Swapping residues on an antibody Fv against a DUF732 protein

The target is a DUF732 domain-containing protein from Mycobacterium simiae, possibly just one domain of it: MRTLALLGIAALTTISGPLAHADPDGTGDSAFLATVRGAGIAFTDPDQAIASAKTVCELIGAGKPGPELVGDLIRNNPRLTTDQATRFVGISAKYYCPQQLTDTQASAR

The starting Fv, with heavy (HC) and light (LC) chains each numbered sequentially: VH: EVKLVESGGGLVQPGGSRKLSCAASGFTFKNRVMAWVRQAPGKGPEWVAFIGVDGSKKYYADTVTGRFTISRENAKNTLYLEMSSLRSEDTAMYYCARYGFDLDLTFGIDYWGQGTSVTVSS VL: DVVMTQTPLSLPVSLGDQASISCRSSQSLVELTDLINLHWYLQKPGQSPKLLIYKVSNRFSGVPDRFSGSGSGTDFTLKISRVEAEDLGVYFCSQYNHGPMTFGGGTKLEIK

Predicted structure:
């Protein structure tokens, strides 16, 4: 597996918009954005954060290794800590490709 | 229960071709990256190919690039490996393998099939 | 590609012995995170590999606590505190911190 390029990932460490605003429909993108903010990850453009999360899911669905994905996030967003980048990958998967998650019992213990 | 059952192996002459199949059950096949991994006698496993969930993204080991094609039929829960220009060094047990990840970012093969043997011999 | 080197190639033991298997990577698996996707598989005679330990030290479901994994950087160890007959077979390490996924050559755990 050759290194896959991370395309289209937005800057995630800059000044965020308003926090705690609920999505009008209470699901999907607004819940994702609230969870990202709750993890201490700032962003200036909500649409770019969502696009980055969908790109993360595309790369997971292509078999990209997790540590490379986290590394690429940090390189493209140098203000992210490794913990923040790691959380962003997990949050992105939870909201945009939860069906791709394996049985956590096999992996989490 | 996750099951991966390979078929289509056998004896083949150098320069020949072979198509392997893998029938998957016990999980939602279309949601998983799938792999072929081979193991030559007495050696460690070698990754051969990955295929993305929709089949559009395919990745190959340098040792097989241009000779092998991975594909999938999500409607049939079936993974394929088309092998051509076979060489003696392609002799191995070929495993269908499921790639997995979890929220703790564990990435790797979590289930292996039973394998199908390919022997390239004159 | 990251080369995974296992030692020893063969490890003869008596039942009840402690066993220790080494896996060394050609590149560090500790760069930016503590995400070390170093896994161990056991391939029992006549069977396909099965996941034993994931991410260095985490036992897969159903794996007894006599198995433990440790290490960081380039050097990783699998230990079996008291070998039982069901533990015999070939142990492989693997890494997926860097594409492509690569495996060690194996360590055969066998009876003296």
């Amino acid at each position: 597996m050759r290194t896959l390029a991370l395309l289209g990932i937005a800057a995630l460490t800059t000044i965020s918009g308003p926090l705690a605003h609920a999505d009008p429909d209470g699901t999907g993108d607004s819940a994702f954005l609230a969870t990202v903010r709750g993890a201490g990850i700032a962003f200036t453009d909500p649409d770019q954060a969502i696009a980055s999360a969908k790109t993360v899911c595309e790369l997971i669905g292509a078999g990209k290794p997790g540590p490379e994905l986290v590394g690429d996030l940090i390189r493209n967003n140098p203000r992210l800590t490794t913990d923040q980048a790691t959380r962003f990958v997990g949050i992105s998967a939870k909201y945009y490709c939860p069906q791709q998650l394996t049985d956590t019992q096999a992996s989490a213990r | 229960e996750v099951k991966l059952v390979e078929s289509g192996g056998g004896l083949v002459q150098p320069g020949g071709s072979r198509k392997l199949s893998c029938a998957a059950s016990g999980f939602t096949f279309k949601n998983r990256v799938m792999a072929w991994v081979r193991q030559a006698p007495g050696k460690g496993p070698e990754w051969v190919a990955f295929i993305g969930v929709d089949g559009s993204k395919k990745y190959y080991a340098d040792t097989v690039t241009g000779r092998f094609t991975i594909s999938r039929e999500n409607a049939k829960n079936t993974l394929y490996l088309e092998m051509s220009s076979l060489r003696s060094e392609d002799t191995a047990m070929y495993y269908c393998a499921r790639y997995g990840f979890d929220l703790d970012l564990t990435f790797g093969i979590d289930y292996w099939g039973q394998g199908t043997s390919v022997t390239v011999s004159s | 590609d990251v080369v995974m080197t296992q030692t020893p190639l063969s490890l003869p033991v008596s039942l009840g012995d402690q066993a220790s298997i080494s896996c060394r990577s050609s590149q560090s698996l500790v760069e930016l995170t503590d995400l070390i996707n170093l896994h161990w598989y056991l391939q029992k005679p006549g069977q396909s590999p099965k996941l034993l330990i994931y991410k260095v030290s985490n036992r897969f479901s159903g794996v007894p606590d006599r198995f433990s994994g440790s290490g960081s950087g380039t050097d990783f160890t699998l230990k079996i505190s008291r070998v039982e007959a069901e533990d015999l077979g070939v142990y492989f390490c693997s890494q997926y911190n860097h594409g492509p996924m690569t495996f060690g050559g194996g360590t055969k755990l066998e009876i003296k």

Every structure and binding effect here is a computational prediction, with no experimental measurement behind it.

The first step pairs HC V33T with HC D110A. Val33, in CDR-H1, rests on target Gly61 and Gly63, while Asp110 in CDR-H3 grazes target Thr102. The pair is predicted to be severely damaging. No reliable binding pose emerges, so neither swap can be singled out.

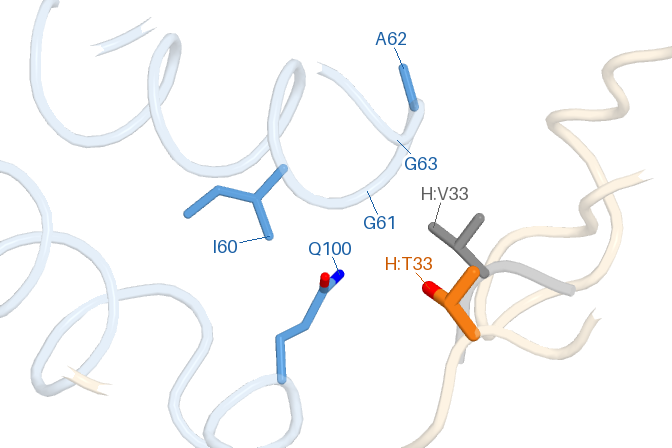
HC V33T near target Gly61 and Gly63, with the old side chain gray, the new one orange and target residues blue. Here and below, any dashes link polar atoms that lie close in one sampled model; the discussion ignores those that don't recur across predictions.

Next come HC Y59F and LC Y54A. Tyr59 in CDR-H2 lies against target Met1, Leu4 and Ala62, and the framework's Tyr54 against target Ala108. This step is predicted to boost binding and becomes the incumbent. Phe59, lacking the hydroxyl, only brushes target Arg2 and Ala62, and Ala54 has no lasting contact. Fewer contacts offer no obvious explanation for the gain.

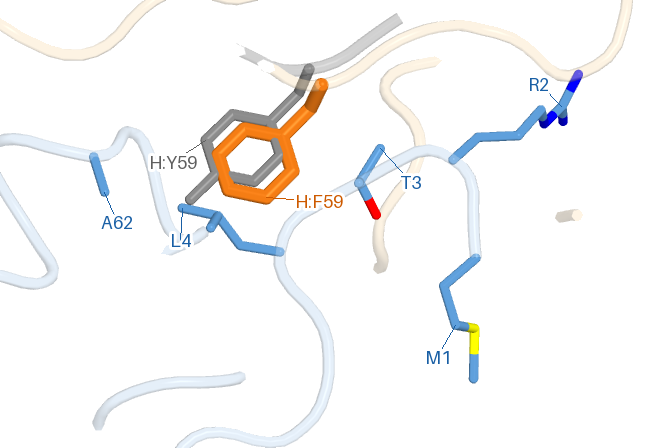
HC Y59F beside target Arg2, Leu4 and Ala62.

Step three combines the reversion HC F59Y with HC L103D and LC N97R. Phe59 is making those faint contacts, Leu103 in CDR-H3 meets target Leu101, and Asn97 in CDR-L3 meets target Pro67. Predicted binding diminishes sharply, and no dependable pose remains. Two new charges at nonpolar contacts may be costly.

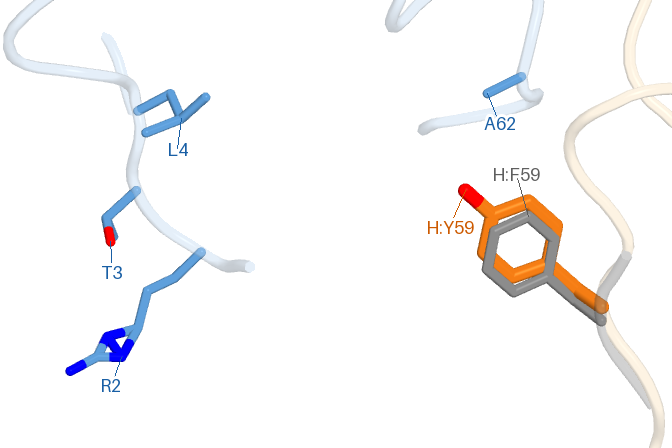
HC F59Y near target Arg2 and Ala62.

Step four makes HC T28Y, L103E and T106P. Thr28 has no regular partner, Leu103 still meets target Leu101, and Thr106 touches target Thr104. The trio is predicted to be advantageous and is carried forward. In a shifted pose, Tyr28 grazes target Thr104 and Glu103 leans on target Thr86. Pro106 nestles against target Gly63 and Lys64 and forms a backbone hydrogen bond with Gly66, while HC Leu105 gains target Gly66 and Val70. Proline restricts the backbone and may hold CDR-H3 in a suitable shape, though the three swaps share the credit.

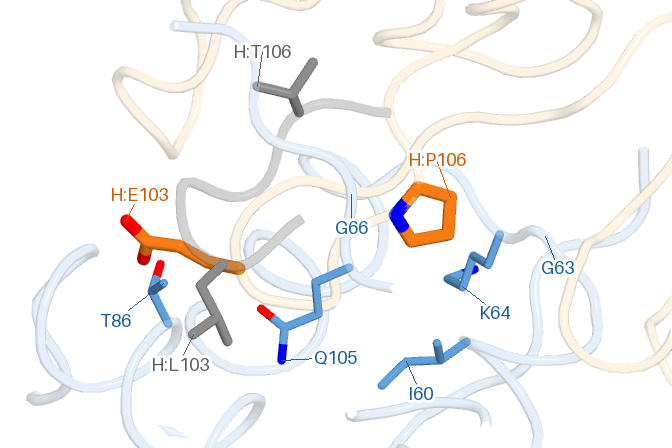
HC T106P and L103E near target Gly63, Lys64, Gly66 and Thr86, with the old binder laid onto the new pose.

HC L105G and LC N37D follow. Leu105 covers target Gly66, Val70 and Val89, and Asn37 in CDR-L1 touches target Pro67. The swaps are predicted to be tolerated, with no real gain, so the incumbent stays. Gly105 keeps only a trace of the packing, and Asp37 retains the proline contact. New contacts from HC Tyr28 to target Asp103 and HC Phe50 to target Gly63 may compensate.

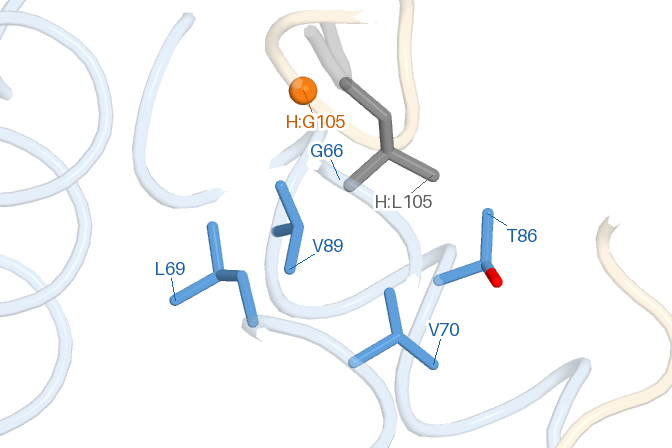
HC L105G facing target Gly66, Val70 and Val89.

Step six tries HC Y99W and HC L105I, where Tyr99 sits on target Gly63 and Leu105 on the same three residues as before. The result is predicted to be highly damaging. The pose moves: Trp99 hardly reaches target Gly63, Ile105 settles on target Thr86 and Val89, and HC Pro106 loses target Gly63 and Lys64. A larger ring or a branch close to the backbone could be displacing the loop.

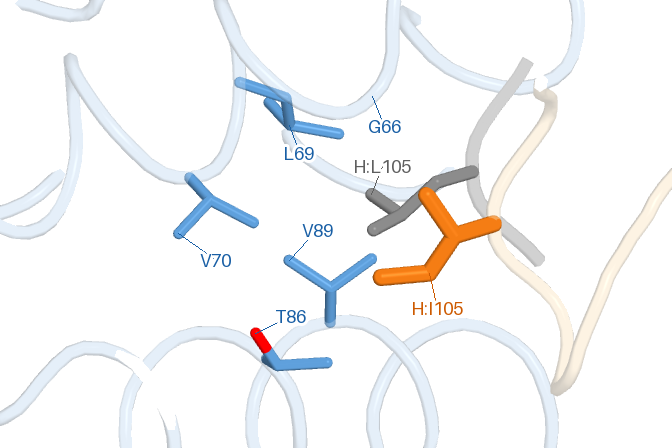
HC L105I among target Val70, Thr86 and Val89.

In step seven, HC D110N accompanies LC L35F. Asp110 skims target Ala106, and Leu35 fits against target Pro67, Val70 and Thr82. Together they are predicted to diminish binding greatly, leaving no trustworthy pose. Phenylalanine may be too bulky here, but both variants that replace Asp110 fare badly, so its charge might also matter.

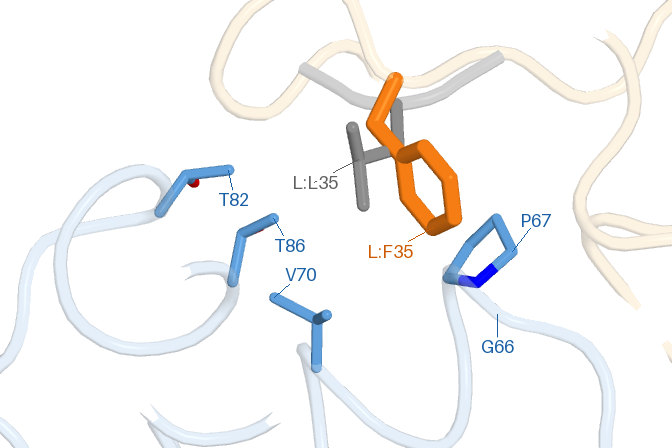
LC L35F near target Pro67, Val70 and Thr82, with the variant laid onto the earlier pose.

Step eight brings HC D102E, LC L32D and LC T33S. Asp102 grazes target Ala106; in CDR-L1, Leu32 lies on target Gly71 and Arg75, and Thr33 on target Val70. This set is predicted to be damaging. Asp32 forms a salt bridge with target Arg75 and Ser33 keeps its contact, but Glu102 finds no stable partner. An exposed salt bridge may not repay the loss of nonpolar surface along this helix.

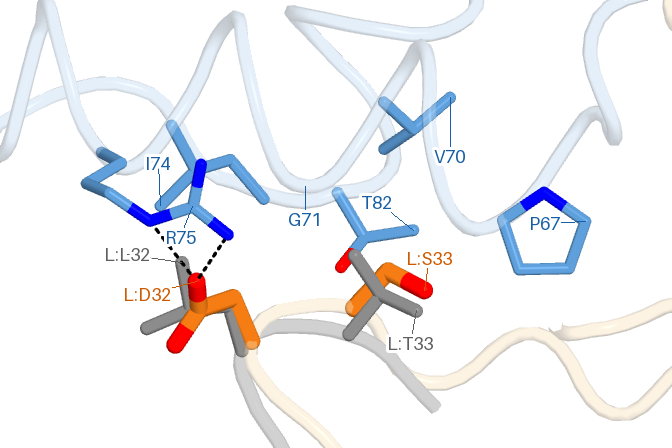
LC T33S and L32D against target Val70, Gly71 and Arg75.

Step nine groups HC V33G, HC F59Y and LC N37D. Val33 touches target Gly63, Phe59 brushes target Arg2 and Ala62, and Asn37 meets target Pro67. Predicted binding is essentially unchanged, and the incumbent stands. As the pose shifts, Gly33 loses contact, Tyr59 skims target Ala62 and Asp37 stays on the proline. HC Phe50 now covers target Ala62 and Gly63, perhaps standing in for the valine.

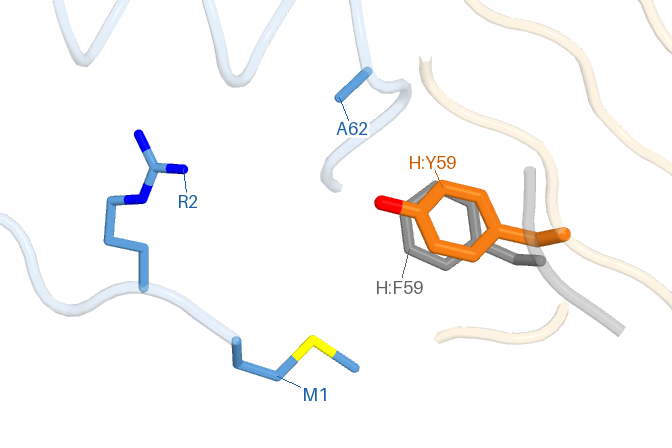
HC F59Y beside target Met1, Arg2 and Ala62.

HC N31D is then paired with HC F59Y. Asn31 in CDR-H1 hydrogen-bonds to the backbone of target Gln100 and presses against Gln100 and Leu101; Phe59 has its usual light contacts. A steep fall in binding is predicted. In an altered pose, Asp31 touches target Gln99 instead, and Tyr59 rests on target Ala62. Since Tyr59 was tolerated in step nine, suspicion falls on aspartate, whose side chain cannot donate a hydrogen bond as asparagine's can.

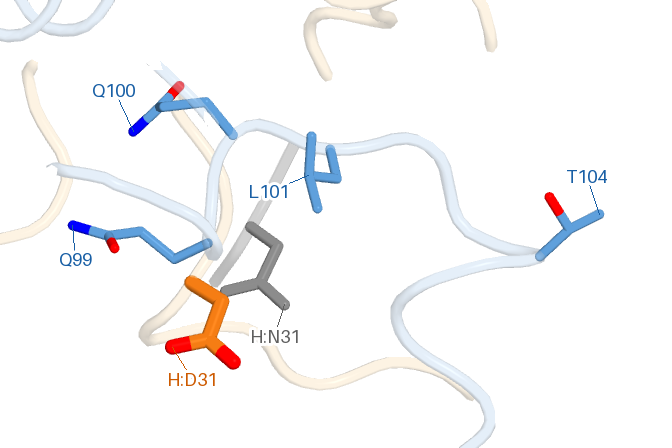
HC N31D near target Gln99, Gln100 and Leu101.

Step eleven makes LC N58V, R59W and N97W. In CDR-L2, Asn58 touches target Ala108 and Arg59 grazes target Arg109, while Asn97 meets target Pro67. The combination is predicted to be very damaging, and no convincing pose is found. As with arginine in step three, a large residue at LC 97 may crowd the proline, though neither swap is tested alone.

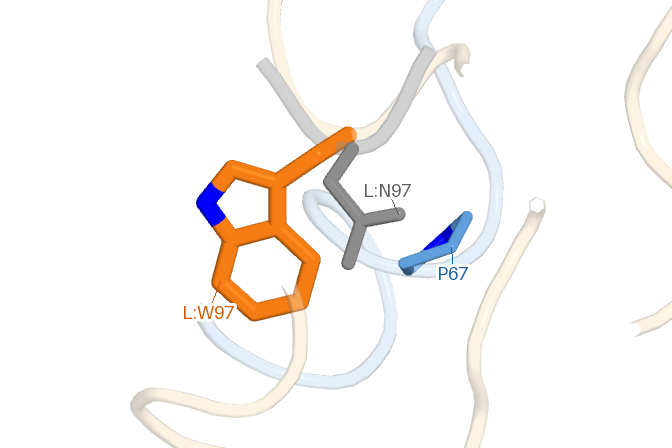
LC N97W beside target Pro67.

Step twelve applies HC F101W and HC P106S. Phe101 sits on target Ile60, and Pro106 holds target Gly63, Lys64 and Gly66. These swaps are predicted to diminish binding substantially. The pose changes, with Trp101 adding target Val89, Leu101 and hydrogen bonds to Thr102. Ser106 bonds to the backbone of target Gly66 but loses proline's packing. The added contacts may not make up for a looser or repositioned loop.

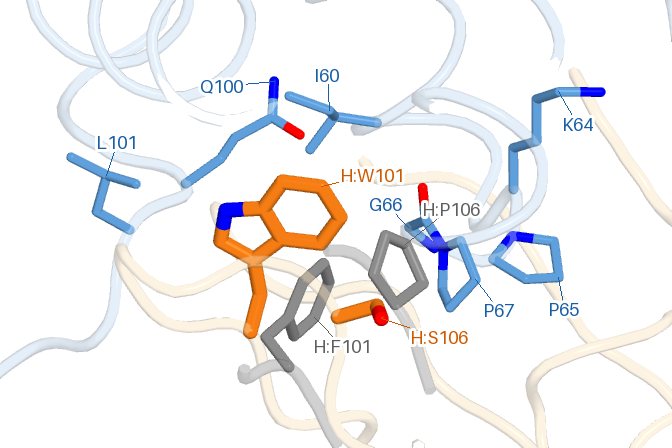
HC F101W and P106S near target Ile60, Gly66 and Leu101.

HC L105F, HC F107P and LC N37S come next. Leu105 covers target Gly66, Val70 and Val89, Phe107 skims target Ala106, and Asn37 touches target Pro67. The predicted damage is severe, with no credible pose. A bulky ring at 105 or a second consecutive proline could distort CDR-H3.

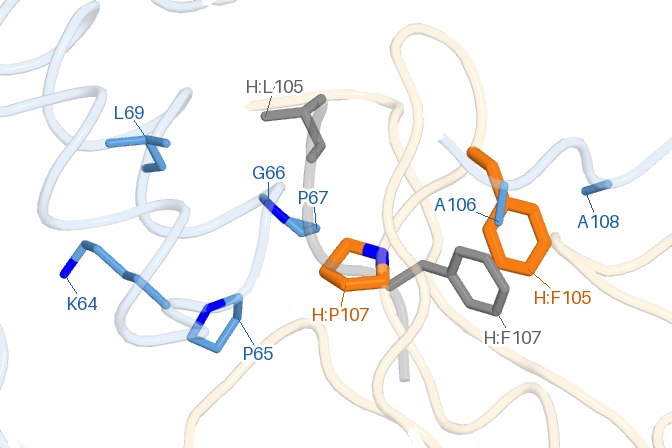
HC L105F and F107P near target Gly66 and Ala106, with the variant laid onto the earlier pose.

Step fourteen combines HC K30S, LC D34G and LC G99L. Lys30 and Asp34 just reach target Gln100 and Thr82, respectively, and the backbone of Gly99 in CDR-L3 hydrogen-bonds to target Glu68. The step is predicted to boost binding and replaces the incumbent. Leu99 keeps that bond and adds packing against target Leu4 and Pro65. Ser30 and Gly34 make no sustained contact, but LC Leu32 trades target Arg75 for Ile74, and LC Thr33 gains a backbone hydrogen bond to target Thr82. Better nonpolar coverage and a resettled CDR-L1 could both contribute.

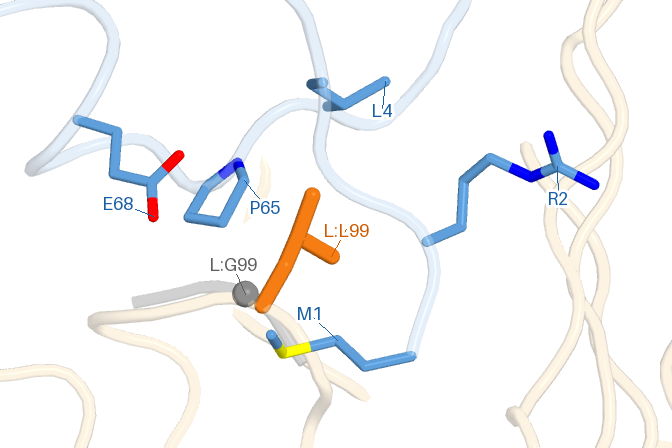
LC G99L near target Leu4, Pro65 and Glu68.

That design is the best overall, with predicted binding far above the start and a confidently modelled interface. It carries HC T28Y, K30S, Y59F, L103E and T106P, plus LC D34G, Y54A and G99L: VH: EVKLVESGGGLVQPGGSRKLSCAASGFYFSNRVMAWVRQAPGKGPEWVAFIGVDGSKKFYADTVTGRFTISRENAKNTLYLEMSSLRSEDTAMYYCARYGFDEDLPFGIDYWGQGTSVTVSS VL: DVVMTQTPLSLPVSLGDQASISCRSSQSLVELTGLINLHWYLQKPGQSPKLLIAKVSNRFSGVPDRFSGSGSGTDFTLKISRVEAEDLGVYFCSQYNHLPMTFGGGTKLEIK

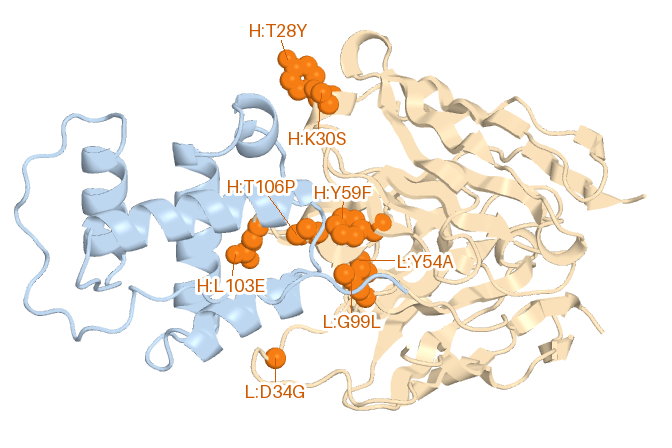
The final complex, target pale blue and binder pale orange, with changed side chains as orange spheres.

The predictions favor close packing and backbone hydrogen bonds along target Ile60 to Ile74. On the heavy chain, that means Phe101 on target Ile60, Val53 bonded to target Gly61, and a rigid Pro106 bonded to target Gly66. Leu105 suits target Val70 and Val89, although glycine is tolerated there, and neutral Asn31 suits target Gln100. On the light chain, they favor aliphatic Leu32, Leu35 and Leu99 against target Ile74, Val70 and Pro65, respectively, with modest polar residues at 37 and 97 beside target Pro67.

Because swaps come in groups, the warnings are tentative. The predictions disfavor larger rings at HC 99, 101 and 105 or LC 35, bulk at LC 97, aspartate at HC 31 or LC 32, and replacing HC Pro106 or Asp110. An extra salt bridge or hydrogen bond does not by itself bring better predicted binding.